Nanobody design against a MobC relaxosome protein

The target was a MobC family plasmid mobilization relaxosome protein from Gluconacetobacter tumulicola, possibly a single domain of it. The site was a largely helical surface with an adjoining loop, mixing acidic, basic and hydrophobic side chains.

Target sequence: MKKGERRTVVTHLRLNPSEMTRIKQAAGSRKVASFLRQAALDVRAGGPHLHDDLVGIRAELRAIGNNLNQIAKRVNQGGDADGIATVTADIGSISKVLNRALARVG

Starting nanobody: DVQLQASGGGSVQAGGSLRLSCVASQNIDNFIFMGWYRQVPGSQRERVALIGNYSINYAGSVEGRFTISRDNAKNSIYLQMNNLKPEDSAVYYCRAKGSGSYWGQGTQVTVSS

Folding the sequences together gives this model.
Amino acid sequence: MKKGERRTVVTHLRLNPSEMTRIKQAAGSRKVASFLRQAALDVRAGGPHLHDDLVGIRAELRAIGNNLNQIAKRVNQGGDADGIATVTADIGSISKVLNRALARVG
Amino acid sequence: DVQLQASGGGSVQAGGSLRLSCVASQNIDNFIFMGWYRQVPGSQRERVALIGNYSINYAGSVEGRFTISRDNAKNSIYLQMNNLKPEDSAVYYCRAKGSGSYWGQGTQVTVSS
């Protein structure tokens, strides 16, 4: 924390014992107050959007699956495999993003 | 680094329409999806609409009234907002998701009853 941004404001939070236990588990070795402050600031700064990321990724994967089915039907009928390289690249990009999201939750 | 420029906000009477635009500094094909989020003071940013290379997703509160679209040649996405309501008043943010997550500056939408 920069010297000129000292923490001088106090607020109060009431918790029941089960809430405090869950918060302590989430904080791990961190002080509870520091953990709560950082978590709240992360949310405000547009922090974890994991659910929305998964919604968008799932929609893209479903659409890719449908496109693969149409390509497979065309190839089975003696047509070309046009579009397969683009689909393969999009799957690769999604896999990288999923790997990063899994690293965050681990 | 990725730059996103959002525009098109303003004031309108309830029932009116606005169109938001977001221009990216690179090919938008490179993102898994882009989208619009909105935020009222004191609340978290909430998803409004997402658009990928193949799919579109809307929040339930805006479905049927808002339409998200993209123009790859202009590296842009748009949000057409019809039948606007006072509860749609917020700062709207453009977002792109690829290897990282990138945000544009907000644009204010104000709907008067």

All structures were computed, and every change in binding was a prediction rather than a measurement. Numbering is sequential along each chain and follows no antibody scheme. Each step edited the baseline, the best design so far, and its edits were kept only if they produced a new baseline.

1. Binder Phe33 to Leu in CDR1 came with Ser99 to Ile in CDR3. Phe33 had rested on target Asp53 and Gly56, and Ser99 had made a backbone hydrogen bond to target Arg100. The pair was predicted to be strongly beneficial and entered the baseline. Leu33 kept the same partners, while Ile99 lay against target Lys96 and Val97. Binder Ile32 also reached target Ile57, although binder Lys97 lost its salt bridge to target Asp53. Added hydrophobic contact probably helped, but neither edit was tested alone.

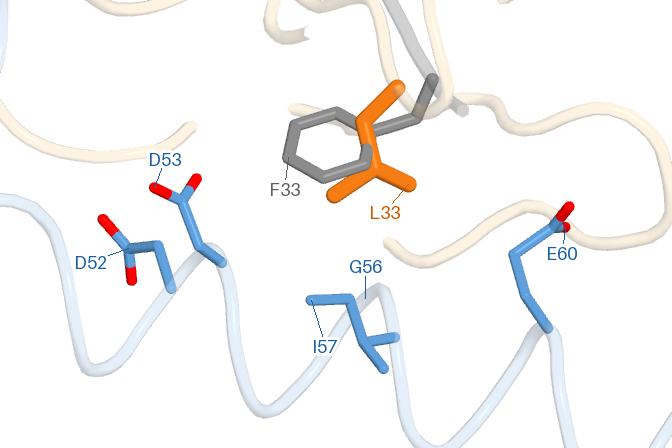
Phe33 to Leu near target Asp53 and Gly56, with the old side chain gray, the new one orange and target residues blue. In every panel, a dashed line is a polar contact in that particular model; the description keeps to bonds found in a majority of the models.

2. In CDR2, the edits were Tyr54 to Arg and Asn57 to Ile. Tyr54 had contacted target Glu60, Ala63 and Ile64 and hydrogen-bonded to Asp90; Asn57 had only grazed target Val55. Predicted to be beneficial, both were carried forward. Arg54 formed a salt bridge with target Asp90 while still covering Ala63 and Ile64, and binder Ile57 settled on target Val55 and Ala59. Arginine's long stem and charged tip plausibly suited a greasy patch beside an acid.

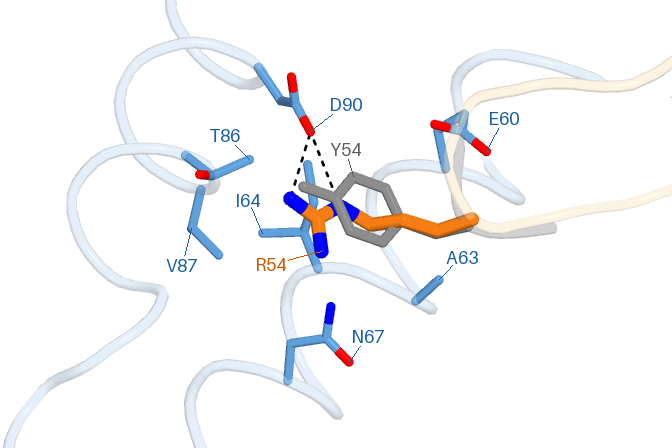
Tyr54 to Arg among target Glu60, Ala63, Ile64 and Asp90.

3. Arg54 to Leu was combined with Arg95 to Glu in CDR3. These arginines had formed salt bridges with target Asp90 and Asp53, respectively. The change was predicted to be strongly deleterious, and no reliable complex emerged. Removing positive charges and placing an acid near target Asp53 probably worked against this acidic surface.

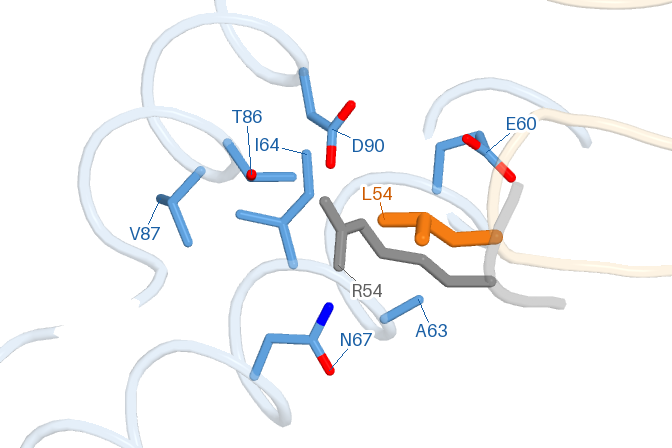
Arg54 to Leu near target Ala63, Ile64 and Asp90.

4. Arg54 to Tyr and Ile99 to Ser restored starting residues. Arg54 had paired with target Asp90, and Ile99 had covered target Lys96, Val97 and Arg100. Together they were predicted to be highly deleterious. Tyr54 offered target Asp90 a hydrogen bond instead of a salt bridge, and Ser99 scarcely reached target Arg100. Either loss could have mattered.

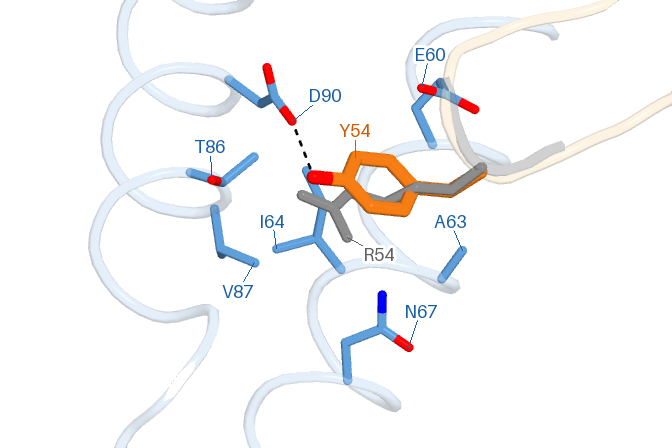
Arg54 to Tyr beside target Glu60, Ile64 and Asp90.

5. Ser55 to Arg in CDR2 accompanied Ile99 to Leu. Ser55 had touched target Ala59 and hydrogen-bonded to Glu60 through both backbone and side chain; Ile99 had lain on target Lys96, Val97 and Arg100. The prediction was strongly deleterious, with the binder's placement uncertain. Arginine, the more drastic substitution, may have been unable to reproduce serine's short-range bonding.

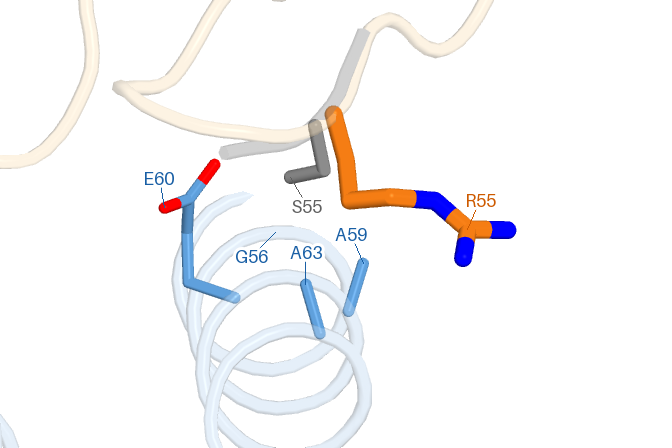
Ser55 to Arg near target Ala59 and Glu60.

6. Leu33 to Tyr and Ser55 to Asn replaced residues that had sat against target Asp53 and Gly56, and Ala59 and Glu60, respectively. This combination was predicted to be severely deleterious and gave no dependable binding geometry. Both side chains grew, so crowding against the helix was a possible cause.

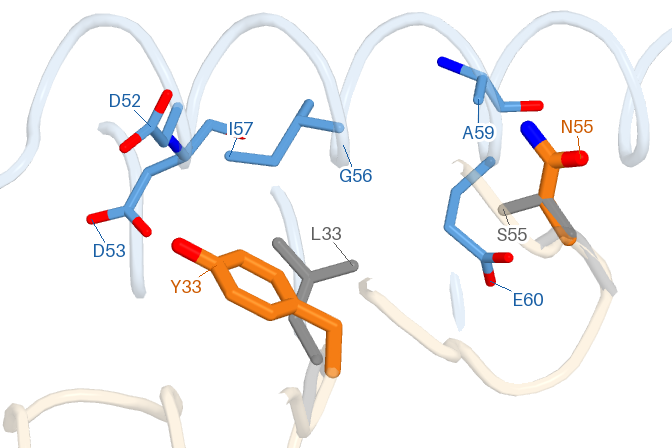
Leu33 to Tyr and Ser55 to Asn, laid onto the earlier pose near target Asp53, Gly56 and Glu60.

7. The edits were Leu33 to Phe, Arg54 to Tyr and Ile57 to Asp. The old residues had contacted, in turn, target Asp53 and Gly56; Ala63, Ile64 and Asp90; and Val55 and Ala59. The set was predicted to be strongly deleterious. Phe33 kept its partners, but Tyr54 lacked the salt bridge, and binder Asp57 lost target Ala59. An acid probably made a poor cover for that nonpolar patch.

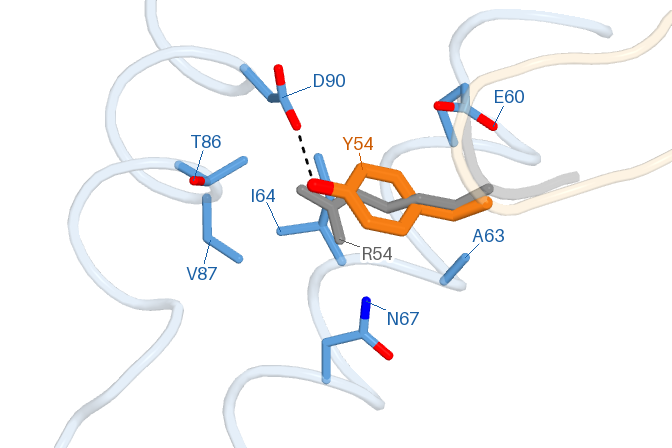
Arg54 to Tyr among target Glu60, Ile64, Asn67 and Asp90.

8. Ser55 to Leu was paired with Arg95 to Leu. Ser55 had hydrogen-bonded to target Glu60, and Arg95 had paired with target Asp53. A large deleterious effect was predicted, without a trustworthy pose. Leucine's side chain can neither hydrogen-bond nor offset a charge, so both target acids may have been left poorly satisfied.

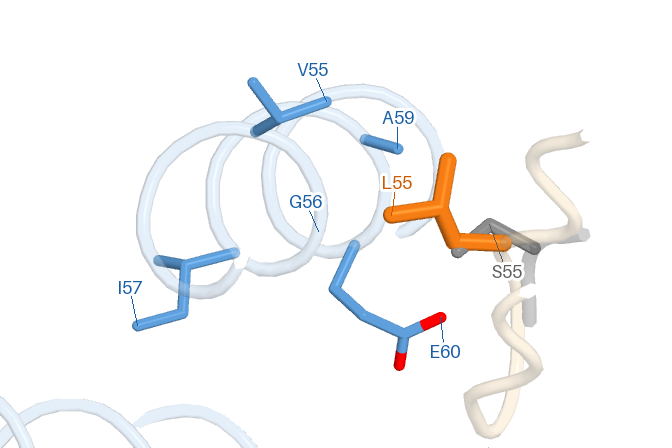
Ser55 to Leu, laid onto the earlier pose near target Ala59 and Glu60.

9. Within CDR3, Lys97 to His joined Ile99 to Trp. Lys97 had leaned on target Asp53, and Ile99 on target Lys96, Val97 and Arg100. These edits were predicted to be highly deleterious. His97 moved to target Val97, while Trp99 left it, touching Lys96 and making a backbone hydrogen bond to Arg100. Binder Leu33 lost target Asp53, and binder Tyr37 its hydrogen bond to target Asp52, suggesting that the rings disturbed the surrounding fit.

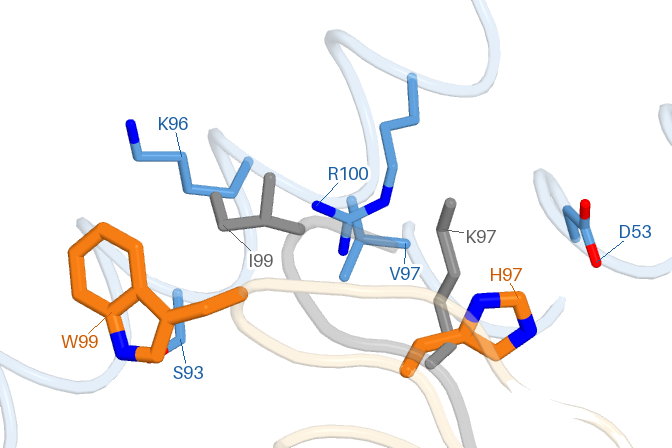
Lys97 to His and Ile99 to Trp near target Asp53, Lys96 and Val97, with the old binder laid onto the new pose.

10. Leu33 to His came with Gly52 to Lys in CDR2. Leu33 had rested on target Asp53 and Gly56, while Gly52 had just brushed target Glu60. The outcome was predicted to be strongly deleterious, and the complex could not be modelled with confidence. Lysine might have complemented the acid, but glycine's position possibly had no room for it.

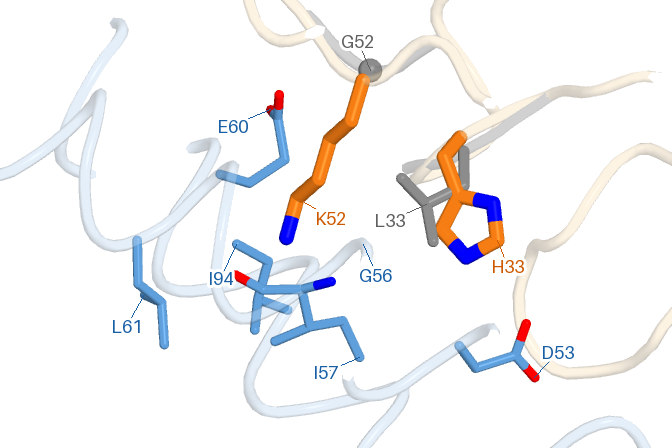
Leu33 to His and Gly52 to Lys, laid onto the earlier pose near target Asp53, Gly56 and Glu60.

11. CDR2 received Gly52 to Tyr, Asn53 to Asp and Ser55 to Gly. Gly52 had grazed target Glu60, Asn53 and Ser55 had hydrogen-bonded to it, and Asn53 had also bonded to target Asp90. The trio was predicted to be severely deleterious, leaving no credible pose. Added bulk, a missing hydroxyl and a new acid facing target acids were all plausible causes.

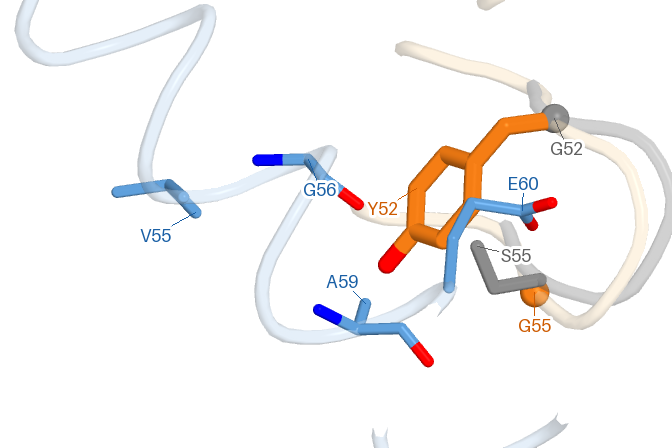
Gly52 to Tyr and Ser55 to Gly, laid onto the earlier pose near target Ala59 and Glu60.

12. Asn53 to Lys was combined with Gly100 to Asp and Ser101 to Phe in CDR3. Asn53 had hydrogen-bonded to target Glu60 and Asp90; the others had lacked lasting contacts. The result was predicted to be beneficial and became the baseline. Lys53 kept the backbone bond to target Glu60 and formed a salt bridge with Asp90. Binder Asp100 paired with target Arg100 and Arg104, and Phe101 lay on the target loop at Gly47 and Pro48. Matched charges and new packing probably contributed, in unknown shares.

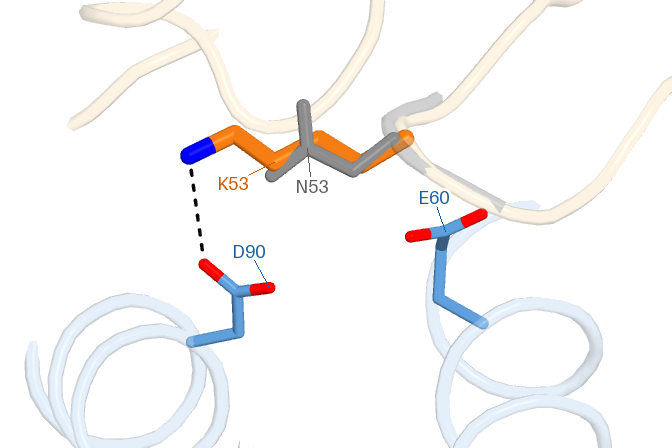
Asn53 to Lys beside target Glu60 and Asp90.

13. Leu33 to Trp was made with Gly98 to Ile and Phe101 to Met. Leu33 had contacted target Asp53 and Gly56, Gly98 had skimmed target Val97, and Phe101 had covered target Gly47 and Pro48. Their effect was predicted to be strongly deleterious, with no well-defined complex. The extra bulk at binder positions 33 and 98 may have held the surfaces apart.

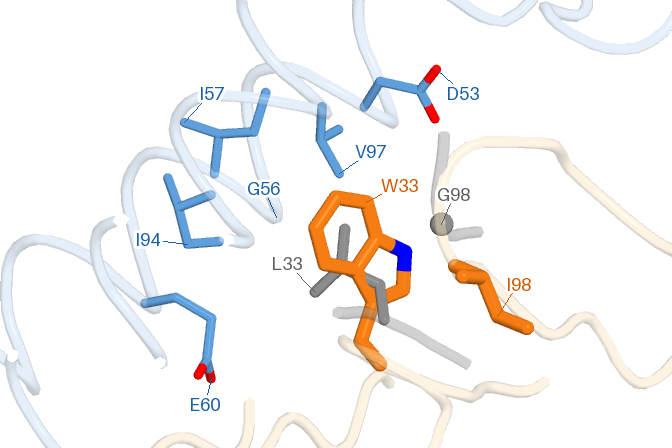
Leu33 to Trp and Gly98 to Ile near target Asp53, Gly56 and Val97.

14. Ile32 to Tyr in CDR1 accompanied Arg54 to Lys. Ile32 had nestled against target Ile57, Ser93 and Val97; Arg54 had spanned target Ala63, Ile64 and Asp90. The pair was predicted to be highly deleterious. The binder shifted, with Tyr32 hydrogen-bonding to the backbone of target Asp53. Lys54 kept the salt bridge but left target Ala63 and Ile64, so preserving charge apparently could not offset the altered fit.

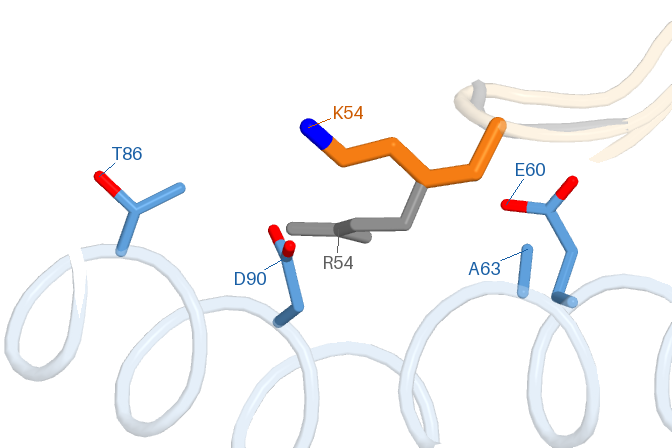
Arg54 to Lys near target Glu60, Ala63 and Asp90, with the old binder laid onto the new pose.

15. The edits were Arg54 to Phe, Lys97 to Ala and Phe101 to Gly. The old side chains had engaged target Ala63, Ile64 and Asp90; Asp53; and Gly47 and Pro48, respectively. Modelling predicted a strongly deleterious change. Phe54 still packed but made no salt bridge, Ala97 hardly reached target Asp53, and Gly101 held no stable contact. The losses probably added up.

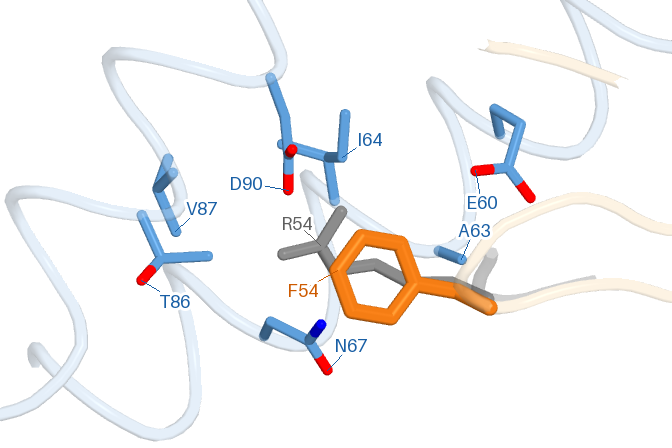
Arg54 to Phe among target Glu60, Ala63, Ile64 and Asp90.

16. Gly52 to Pro was paired with Lys53 to Asn. Gly52 had lightly touched target Glu60, and Lys53 had bonded to Glu60 and Asp90. This was predicted to be severely deleterious, and the pose was unresolved. Asn53 had been tolerated in earlier baselines, so suspicion fell mainly on proline, which restricts the backbone and could have distorted CDR2.

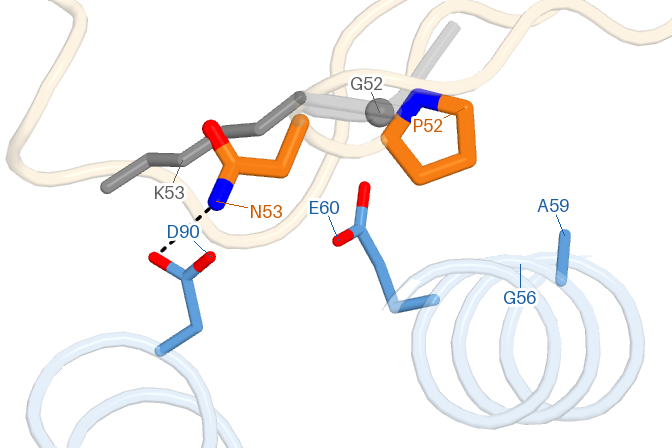
Gly52 to Pro and Lys53 to Asn near target Glu60 and Asp90.

17. Lys97 to Met and Phe101 to Ser replaced residues that had lain on target Asp53 and on target Gly47 and Pro48, respectively. The pair was predicted to be deleterious. Met97 added contact with target Ile57 and Val97, but Ser101 left the loop, and binder Arg95 lost its hydrogen bond to the backbone of target Pro48. Losing the loop or the positive charge may have outweighed the added packing.

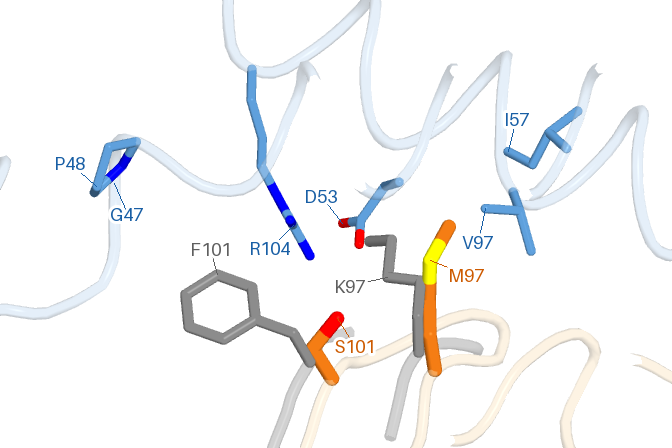
Lys97 to Met and Phe101 to Ser near target Pro48, Asp53 and Val97.

18. Ile32 to Leu came with Lys53 to Leu and Asp100 to Glu. Ile32 had touched target Ile57, Ser93 and Val97, while Lys53 had paired with target Asp90 and Asp100 with target Arg100 and Arg104. The combination was predicted to be strongly deleterious. Leu32 still packed and Glu100 kept its salt bridges, but Leu53 retained only the backbone bond to target Glu60, and binder Arg54 left target Ala63 and Ile64. The disruption in CDR2 seemed the likeliest cause.

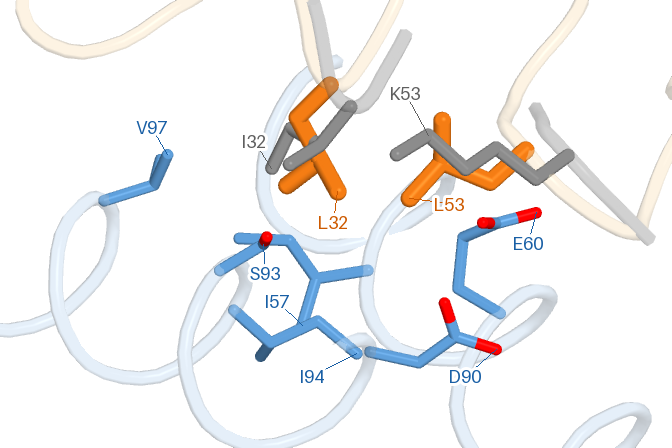
Ile32 to Leu and Lys53 to Leu near target Ile57, Asp90 and Val97.

The best design came from step 12 and carried the edits of steps 1, 2 and 12. It had a confidently modelled interface and was predicted to bind far better than the start.

Final nanobody: DVQLQASGGGSVQAGGSLRLSCVASQNIDNFILMGWYRQVPGSQRERVALIGKRSIIYAGSVEGRFTISRDNAKNSIYLQMNNLKPEDSAVYYCRAKGIDFYWGQGTQVTVSS

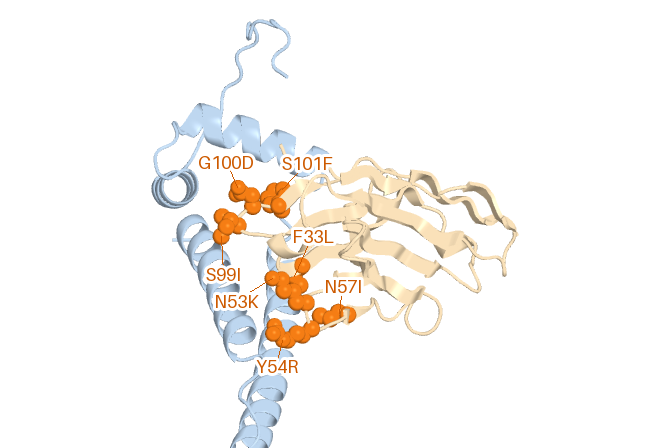
The final complex, with the target pale blue, the binder pale orange and side chains that differ from the start as orange spheres.

Because edits always came in groups, preferences at single positions remained inferences. The predictions favored charge matched locally: binder Lys53 and Arg54 at target Asp90, binder Arg95 and Lys97 at target Asp53, and an acid at binder position 100 facing target Arg100 and Arg104. They favored aliphatic side chains at binder positions 32, 33, 57 and 99, against the target helices around Val55, Gly56, Ile57, Ala59 and Val97, and phenylalanine at binder position 101 on target Gly47 and Pro48. Binder Ser55 supplied a small hydrogen-bonding partner for target Glu60, while framework Tyr37, Arg45, Arg47 and Trp103, never edited, held the target stretch from Ala45 to Asp52.

The predictions argued against replacing binder Gly52 or Ser55, putting tyrosine, histidine or tryptophan at binder position 33, bringing acids toward the target's acids, and trading salt bridges for hydrophobic contact.